# Mutating a minibinder against a TfoX N-terminal domain-containing protein

The target is a bacterial TfoX N-terminal domain-containing protein.

Target sequence: MTPKYKGPSEALAAYDAALMTVIGEEHKGAANPYSSLNGNMFSFLGKEGELALRLGKAEREDFIAAFDSHLAVSYDTVMKEYVAVPDEMLLNQPDETARWLQASYDYAKTLKPKPTKRAKPTK

Starting minibinder: SIAKFIDRLLKRVNRKLHEGEIKAMIRYLKDVRRLLKNSKTYNNILQKIIDFAEEHFPEDEPEPNYEDVMKLQDLLEELAAEAAAEAAAQ

A model of the two together, with the target as the first chain:
Amino acid sequence: MTPKYKGPSEALAAYDAALMTVIGEEHKGAANPYSSLNGNMFSFLGKEGELALRLGKAEREDFIAAFDSHLAVSYDTVMKEYVAVPDEMLLNQPDETARWLQASYDYAKTLKPKPTKRAKPTK
Amino acid sequence: SIAKFIDRLLKRVNRKLHEGEIKAMIRYLKDVRRLLKNSKTYNNILQKIIDFAEEHFPEDEPEPNYEDVMKLQDLLEELAAEAAAEAAAQ
Repeated sequence: MTPKYKGPSEALAAYDAALMTVIGEEHKGAANPYSSLNGNMFSFLGKEGELALRLGKAEREDFIAAFDSHLAVSYDTVMKEYVAVPDEMLLNQPDETARWLQASYDYAKTLKPKPTKRAKPTK
Repeated sequence: SIAKFIDRLLKRVNRKLHEGEIKAMIRYLKDVRRLLKNSKTYNNILQKIIDFAEEHFPEDEPEPNYEDVMKLQDLLEELAAEAAAEAAAQ
């Protein structure tokens, strides 16, 4: 049995609510909740409850400027293309969270499909 | 501790995956496994990680499938739990 998510339960609940609004499904993963489309991750919830959204360049820059945000960090690595959603938005602004999660999902639709699992590669 | 080992491993692996250095990541894992060959617990952990990495992260693809990166993170947390249980049984 994989380990459960150990971050704030209220952040996980808010993330799942936004996912239900945008894609009609709850998060994937166990210890590390995330969402994906055609093998491309587009959002994830960090260990301290920080939602990260994958956005195209223009929207990413707009988000960071509008909300005084930054690129998300996971395991001390700056996650290119992912913006950190302010806790106030995630927890208290479900419509705004869903709108930006929708933008993230729409960006993911433009990405080349990737398999999530495959047989040993032939090279 | 096992948890600190896994945390350092995750940070190193995640950075190399994000930078597209798949070959260097696999080499790093194999080097660490060789250095820890006398610990059954750590050796088993590293072999499972190496097997996952070789199956899911082609060396000629610099942009990893991040869904597989997330699955690797879950695998490492599962392996940390297994290692703690095995150590407690000794």

All structures and binding effects here come from computation rather than measurement.

## Helices 3 and 4 and the loop between them

The P58A+E77L mutant's predicted affinity sinks below that of the starting design, our first reference. In binder helix 4, E77 forms a salt bridge with target K47 and a hydrogen bond with target Y75. Leucine can make neither and rests against target P3 instead. The binder's loop also loses the contact between P58 and target R118, so either mutation could be responsible.

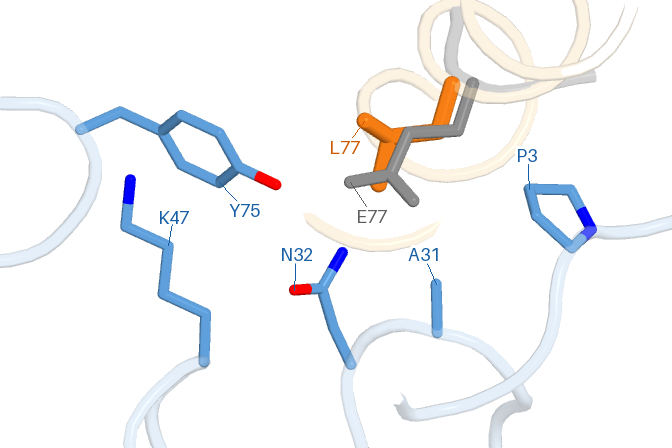
E77L near target P3, K47 and Y75, with the old side chain in gray, the new one in orange and target residues in blue. Dashes in these pictures mark polar contacts in a single prediction; some don't hold up in repeat predictions, and the text doesn't count them.

E54P+N65H is expected to weaken the complex. Binder N65 hydrogen-bonds to the backbone of target P115, while binder E54 has no lasting contact. The mutant cannot be placed reliably on the target, so its contacts offer no explanation, although proline may disturb helix 3.

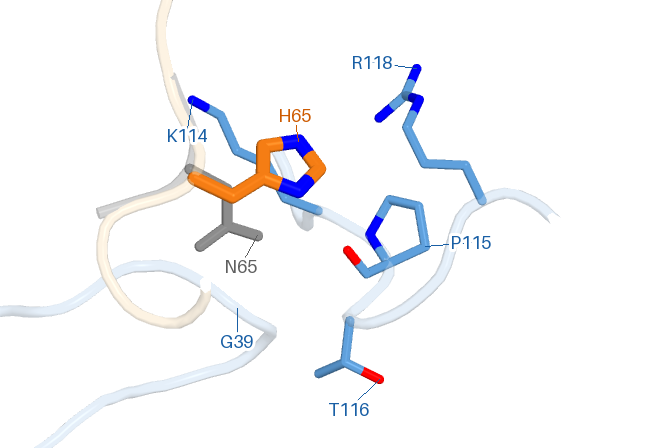
N65H beside target G39, K114 and P115.

## Around target Y75

With N14T, the binder is modelled to bind about as strongly as the reference, which stays unchanged. Threonine keeps this helix 1 position against target Y75 but drops the hydrogen bond to the backbone of target S74, suggesting that this bond adds little.

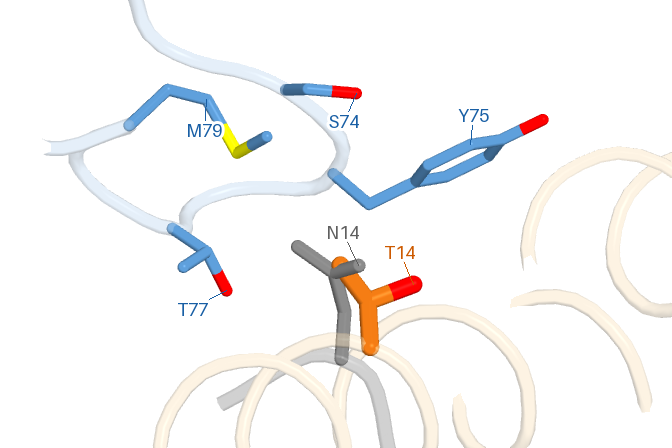
N14T next to target S74, Y75 and T77.

The Q73L mutant's predicted affinity rises far above the reference, and it becomes the new reference. Both side chains lie against target Y75, but nonpolar leucine probably suits the aromatic ring better than an amide that must shed water. Nearby, binder M70 gains contact with target F44, and binder D74 with target T2 and A30, while binder H18 lets go of target K80.

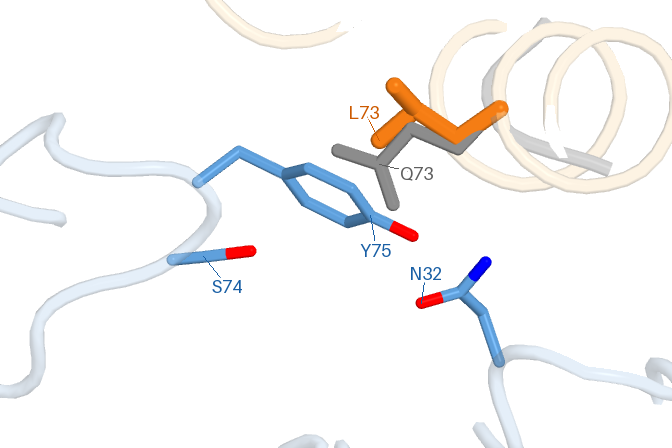
Q73L with target N32, S74 and Y75.

## The start of helix 4

Y66E is expected to strengthen the complex, and it is carried forward. Tyrosine simply leans on target M41. Glutamate forms salt bridges with target R54 and K114, meets target N40 and hydrogen-bonds to the backbone of target M41, while its own backbone pairs with that of target G39. A negative charge appears to suit this basic patch.

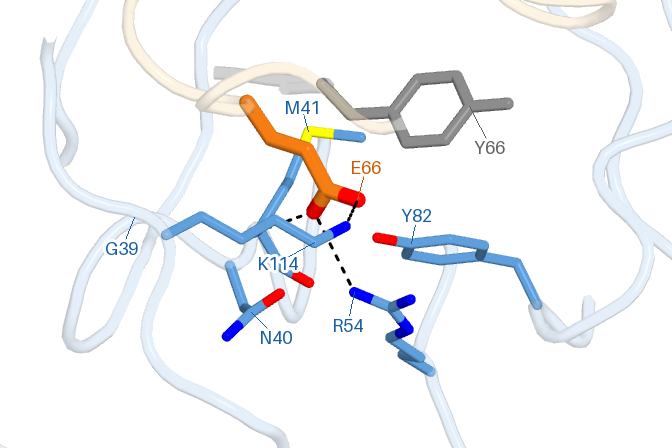
Y66E among target G39, N40, M41, R54 and K114.

The binder carrying N65W is computed to bind far more weakly than the reference. Tryptophan spreads along target residues K114 to R118 but loses asparagine's hydrogen bond to the K114 backbone. Next door, binder E66 loses its links to target G39, N40 and K114. The bulky ring may gain surface at the cost of more valuable polar contacts.

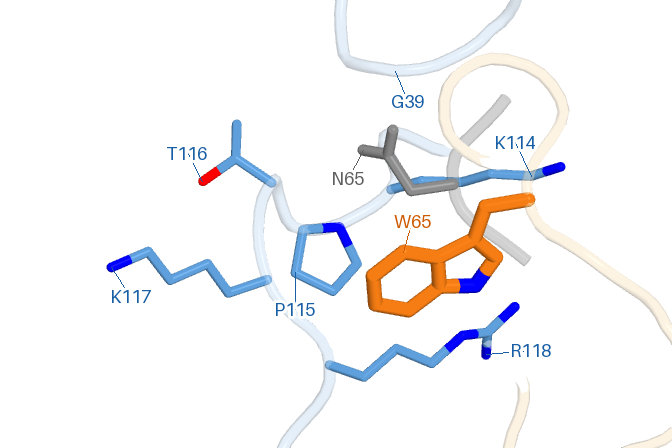
N65W alongside target G39 and K114 to R118.

The E67V mutant's predicted affinity falls below the reference. Valine touches target Y34 but gives up glutamate's salt bridge to target K28 and hydrogen bond to target S36. Binder E66 also shifts, leaving target G39 and N40 and reaching target Y82. The new contacts apparently fail to repay these losses.

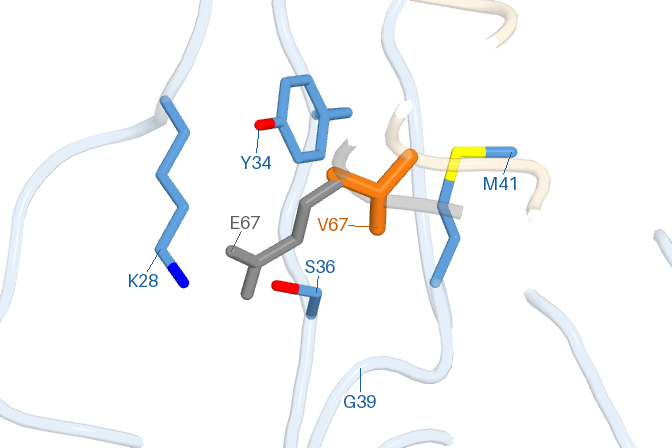
E67V near target K28, Y34 and S36.

## Helix 1, the loop and the middle of helix 4

N14S is expected to leave the complex about as stable as before, and it is not kept. Serine stays against target Y75 without asparagine's hydrogen bonds to target S74 and T77. As with threonine, hydrogen bonding here seems dispensable.

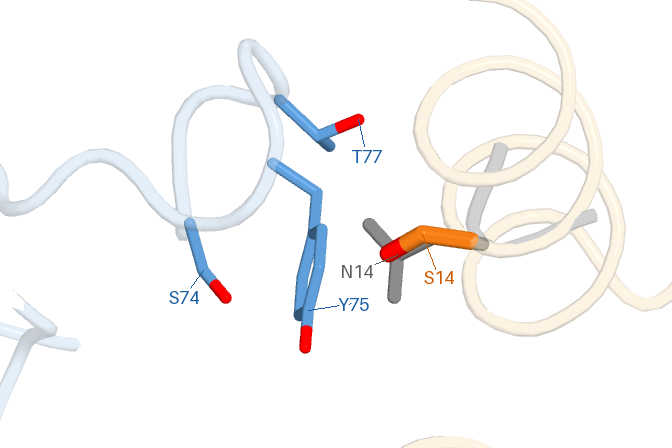
N14S beside target S74, Y75 and T77.

With E63Q, modelled binding roughly matches the reference, which is retained. Both glutamate and glutamine only graze target K114, so the charge at this loop position probably contributes little.

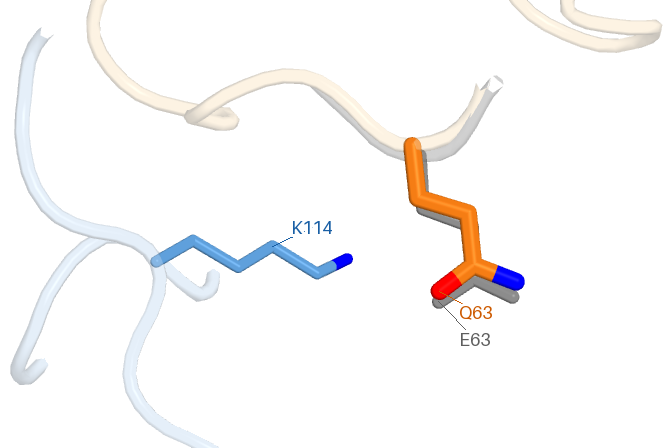
E63Q and target K114.

The E63A+M70Q mutant's predicted affinity stays about level with the reference, and neither mutation is adopted. Binder position 63 still just brushes target K114. Glutamine at 70 preserves methionine's packing against target Y34 and M41, which may be enough, even though it loses contact with target N32 and binder D74 loses a hydrogen bond to that residue.

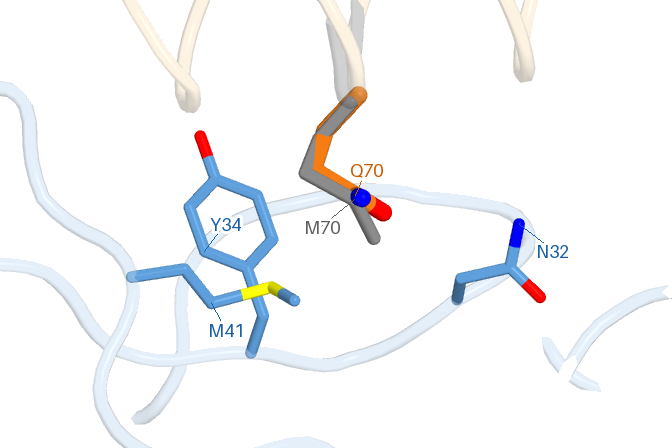
M70Q with target N32, Y34 and M41.

## Near the target's C-terminal tail

H56Y+D68H is expected to strengthen the complex, and both mutations join the reference. Before and after, these positions only skim the target's tail around K117. Binder N65 gains contact with target G39 and a hydrogen bond to the backbone of target P115, and binder E66 settles against target M41. The benefit may be indirect, and neither mutation can be credited alone.

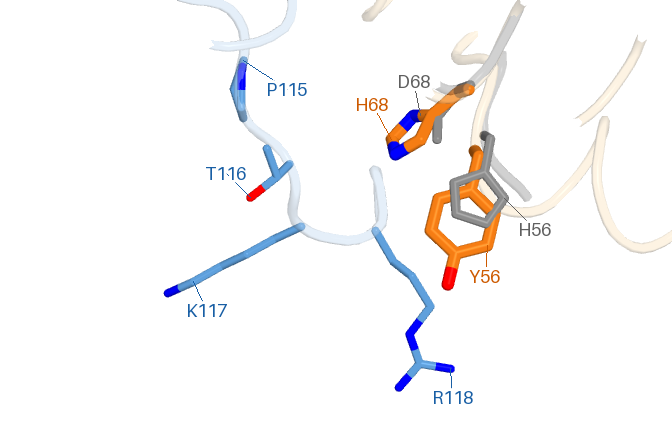
H56Y+D68H along target P115, T116, K117 and R118.

With R15Y+E66N, the binder is computed to bind far more weakly than the reference. Asparagine at 66 keeps the packing and backbone hydrogen bonds around target G39 to M41 but loses the salt bridges to target R54 and K114. Lost charge is the likeliest cause, since binder position 15 hardly reaches the target in either form, though R15Y could contribute.

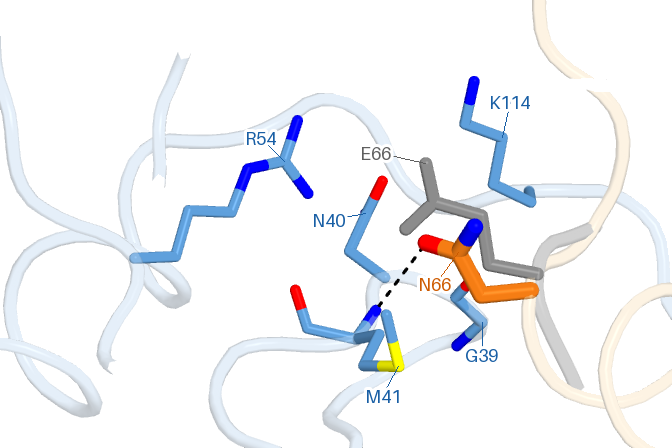
E66N among target G39, M41, R54 and K114.

## Along helix 4

The E63Q+E77Y mutant's predicted affinity drops far below the reference. Tyrosine at 77 still meets target P3 and A31 but loses the links to target K47 and Y75, and binder L10 and L73 also come away from Y75. E63Q was neutral earlier, which points to E77Y, although here it also costs a backbone hydrogen bond to target K114.

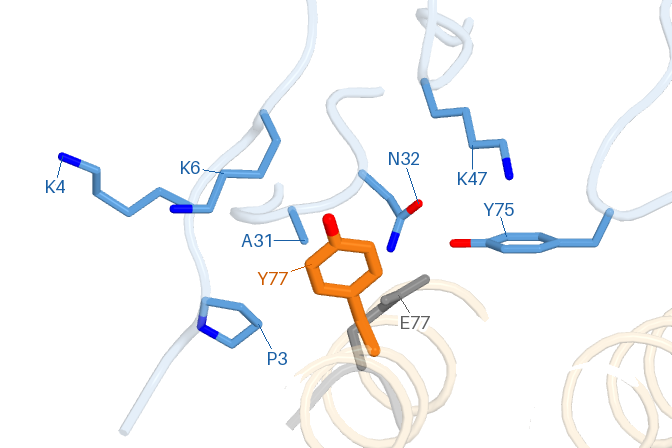
E77Y near target P3, A31, K47 and Y75.

D74I is expected to weaken the complex greatly. Aspartate nestles against a target loop, hydrogen-bonding to the backbone of its A30, A31 and N32 and to the N32 side chain. Isoleucine cannot make these bonds and is left with only glancing contacts, which probably explains the loss.

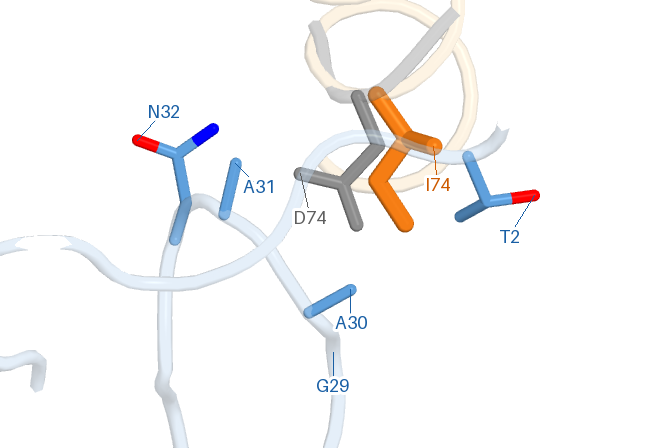
D74I beside target T2, A30, A31 and N32.

The H68I binder is modelled to bind more weakly than the reference. Isoleucine sits more firmly on target T116 than histidine does, and binder E61 gains a salt bridge to target K117. However, binder N65 loses the contacts with target G39 and P115 that arrived with H56Y+D68H, and these may matter more.

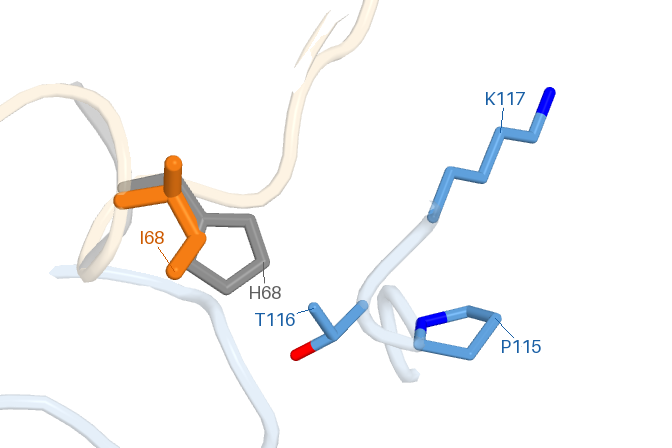
H68I next to target P115, T116 and K117.

The E77H mutant's predicted affinity sinks far below the reference. Histidine retains contact with target P3, A31 and Y75, and even the hydrogen bond to Y75, but lacks the salt bridge to target K47. This suggests that the negative charge is important, although binder L73 also parts from target Y75.

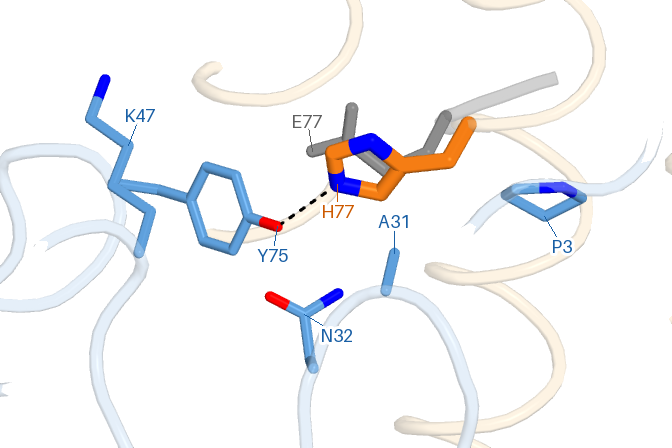
E77H with target P3, A31, K47 and Y75.

## The whole interface

The best design carries H56Y+Y66E+D68H+Q73L. It is predicted to bind far more strongly than the starting design, with a confidently modelled interface.

Final sequence: SIAKFIDRLLKRVNRKLHEGEIKAMIRYLKDVRRLLKNSKTYNNILQKIIDFAEEYFPEDEPEPNEEHVMKLLDLLEELAAEAAAEAAAQ

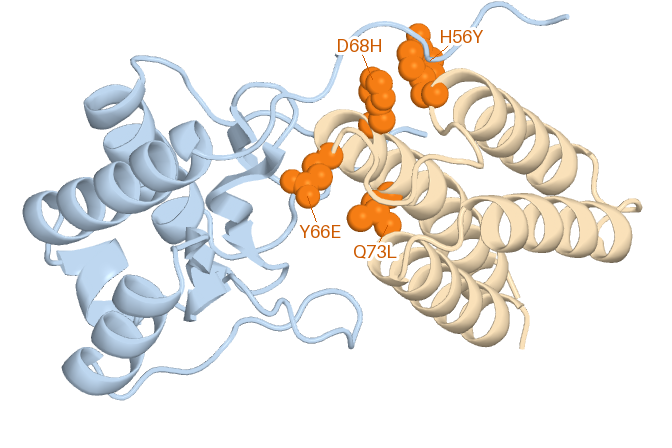
The final complex, with the target in pale blue, the binder in pale orange and the side chains that differ from the start as orange spheres.

The predictions favor a binder whose helix 4 carries the interface through well-placed acidic side chains. Binder E66 pairs with target R54 and K114, binder E67 with target K28 and S36, binder D74 with the target backbone from A30 to N32, and binder E77 with target K47 and Y75. Alongside these, leucine is strongly preferred to glutamine at binder position 73, against target Y75.

Near the target's tail, the models favor keeping the binder's small, polar N65 and the combination of Y56 and H68. Binder positions 14, 63 and 70 tolerate the substitutions tried. The changes to avoid are a bulky ring at 65, isoleucine at 68 and the replacement of the acids at 66, 67, 74 or 77, even by a side chain that still touches the target.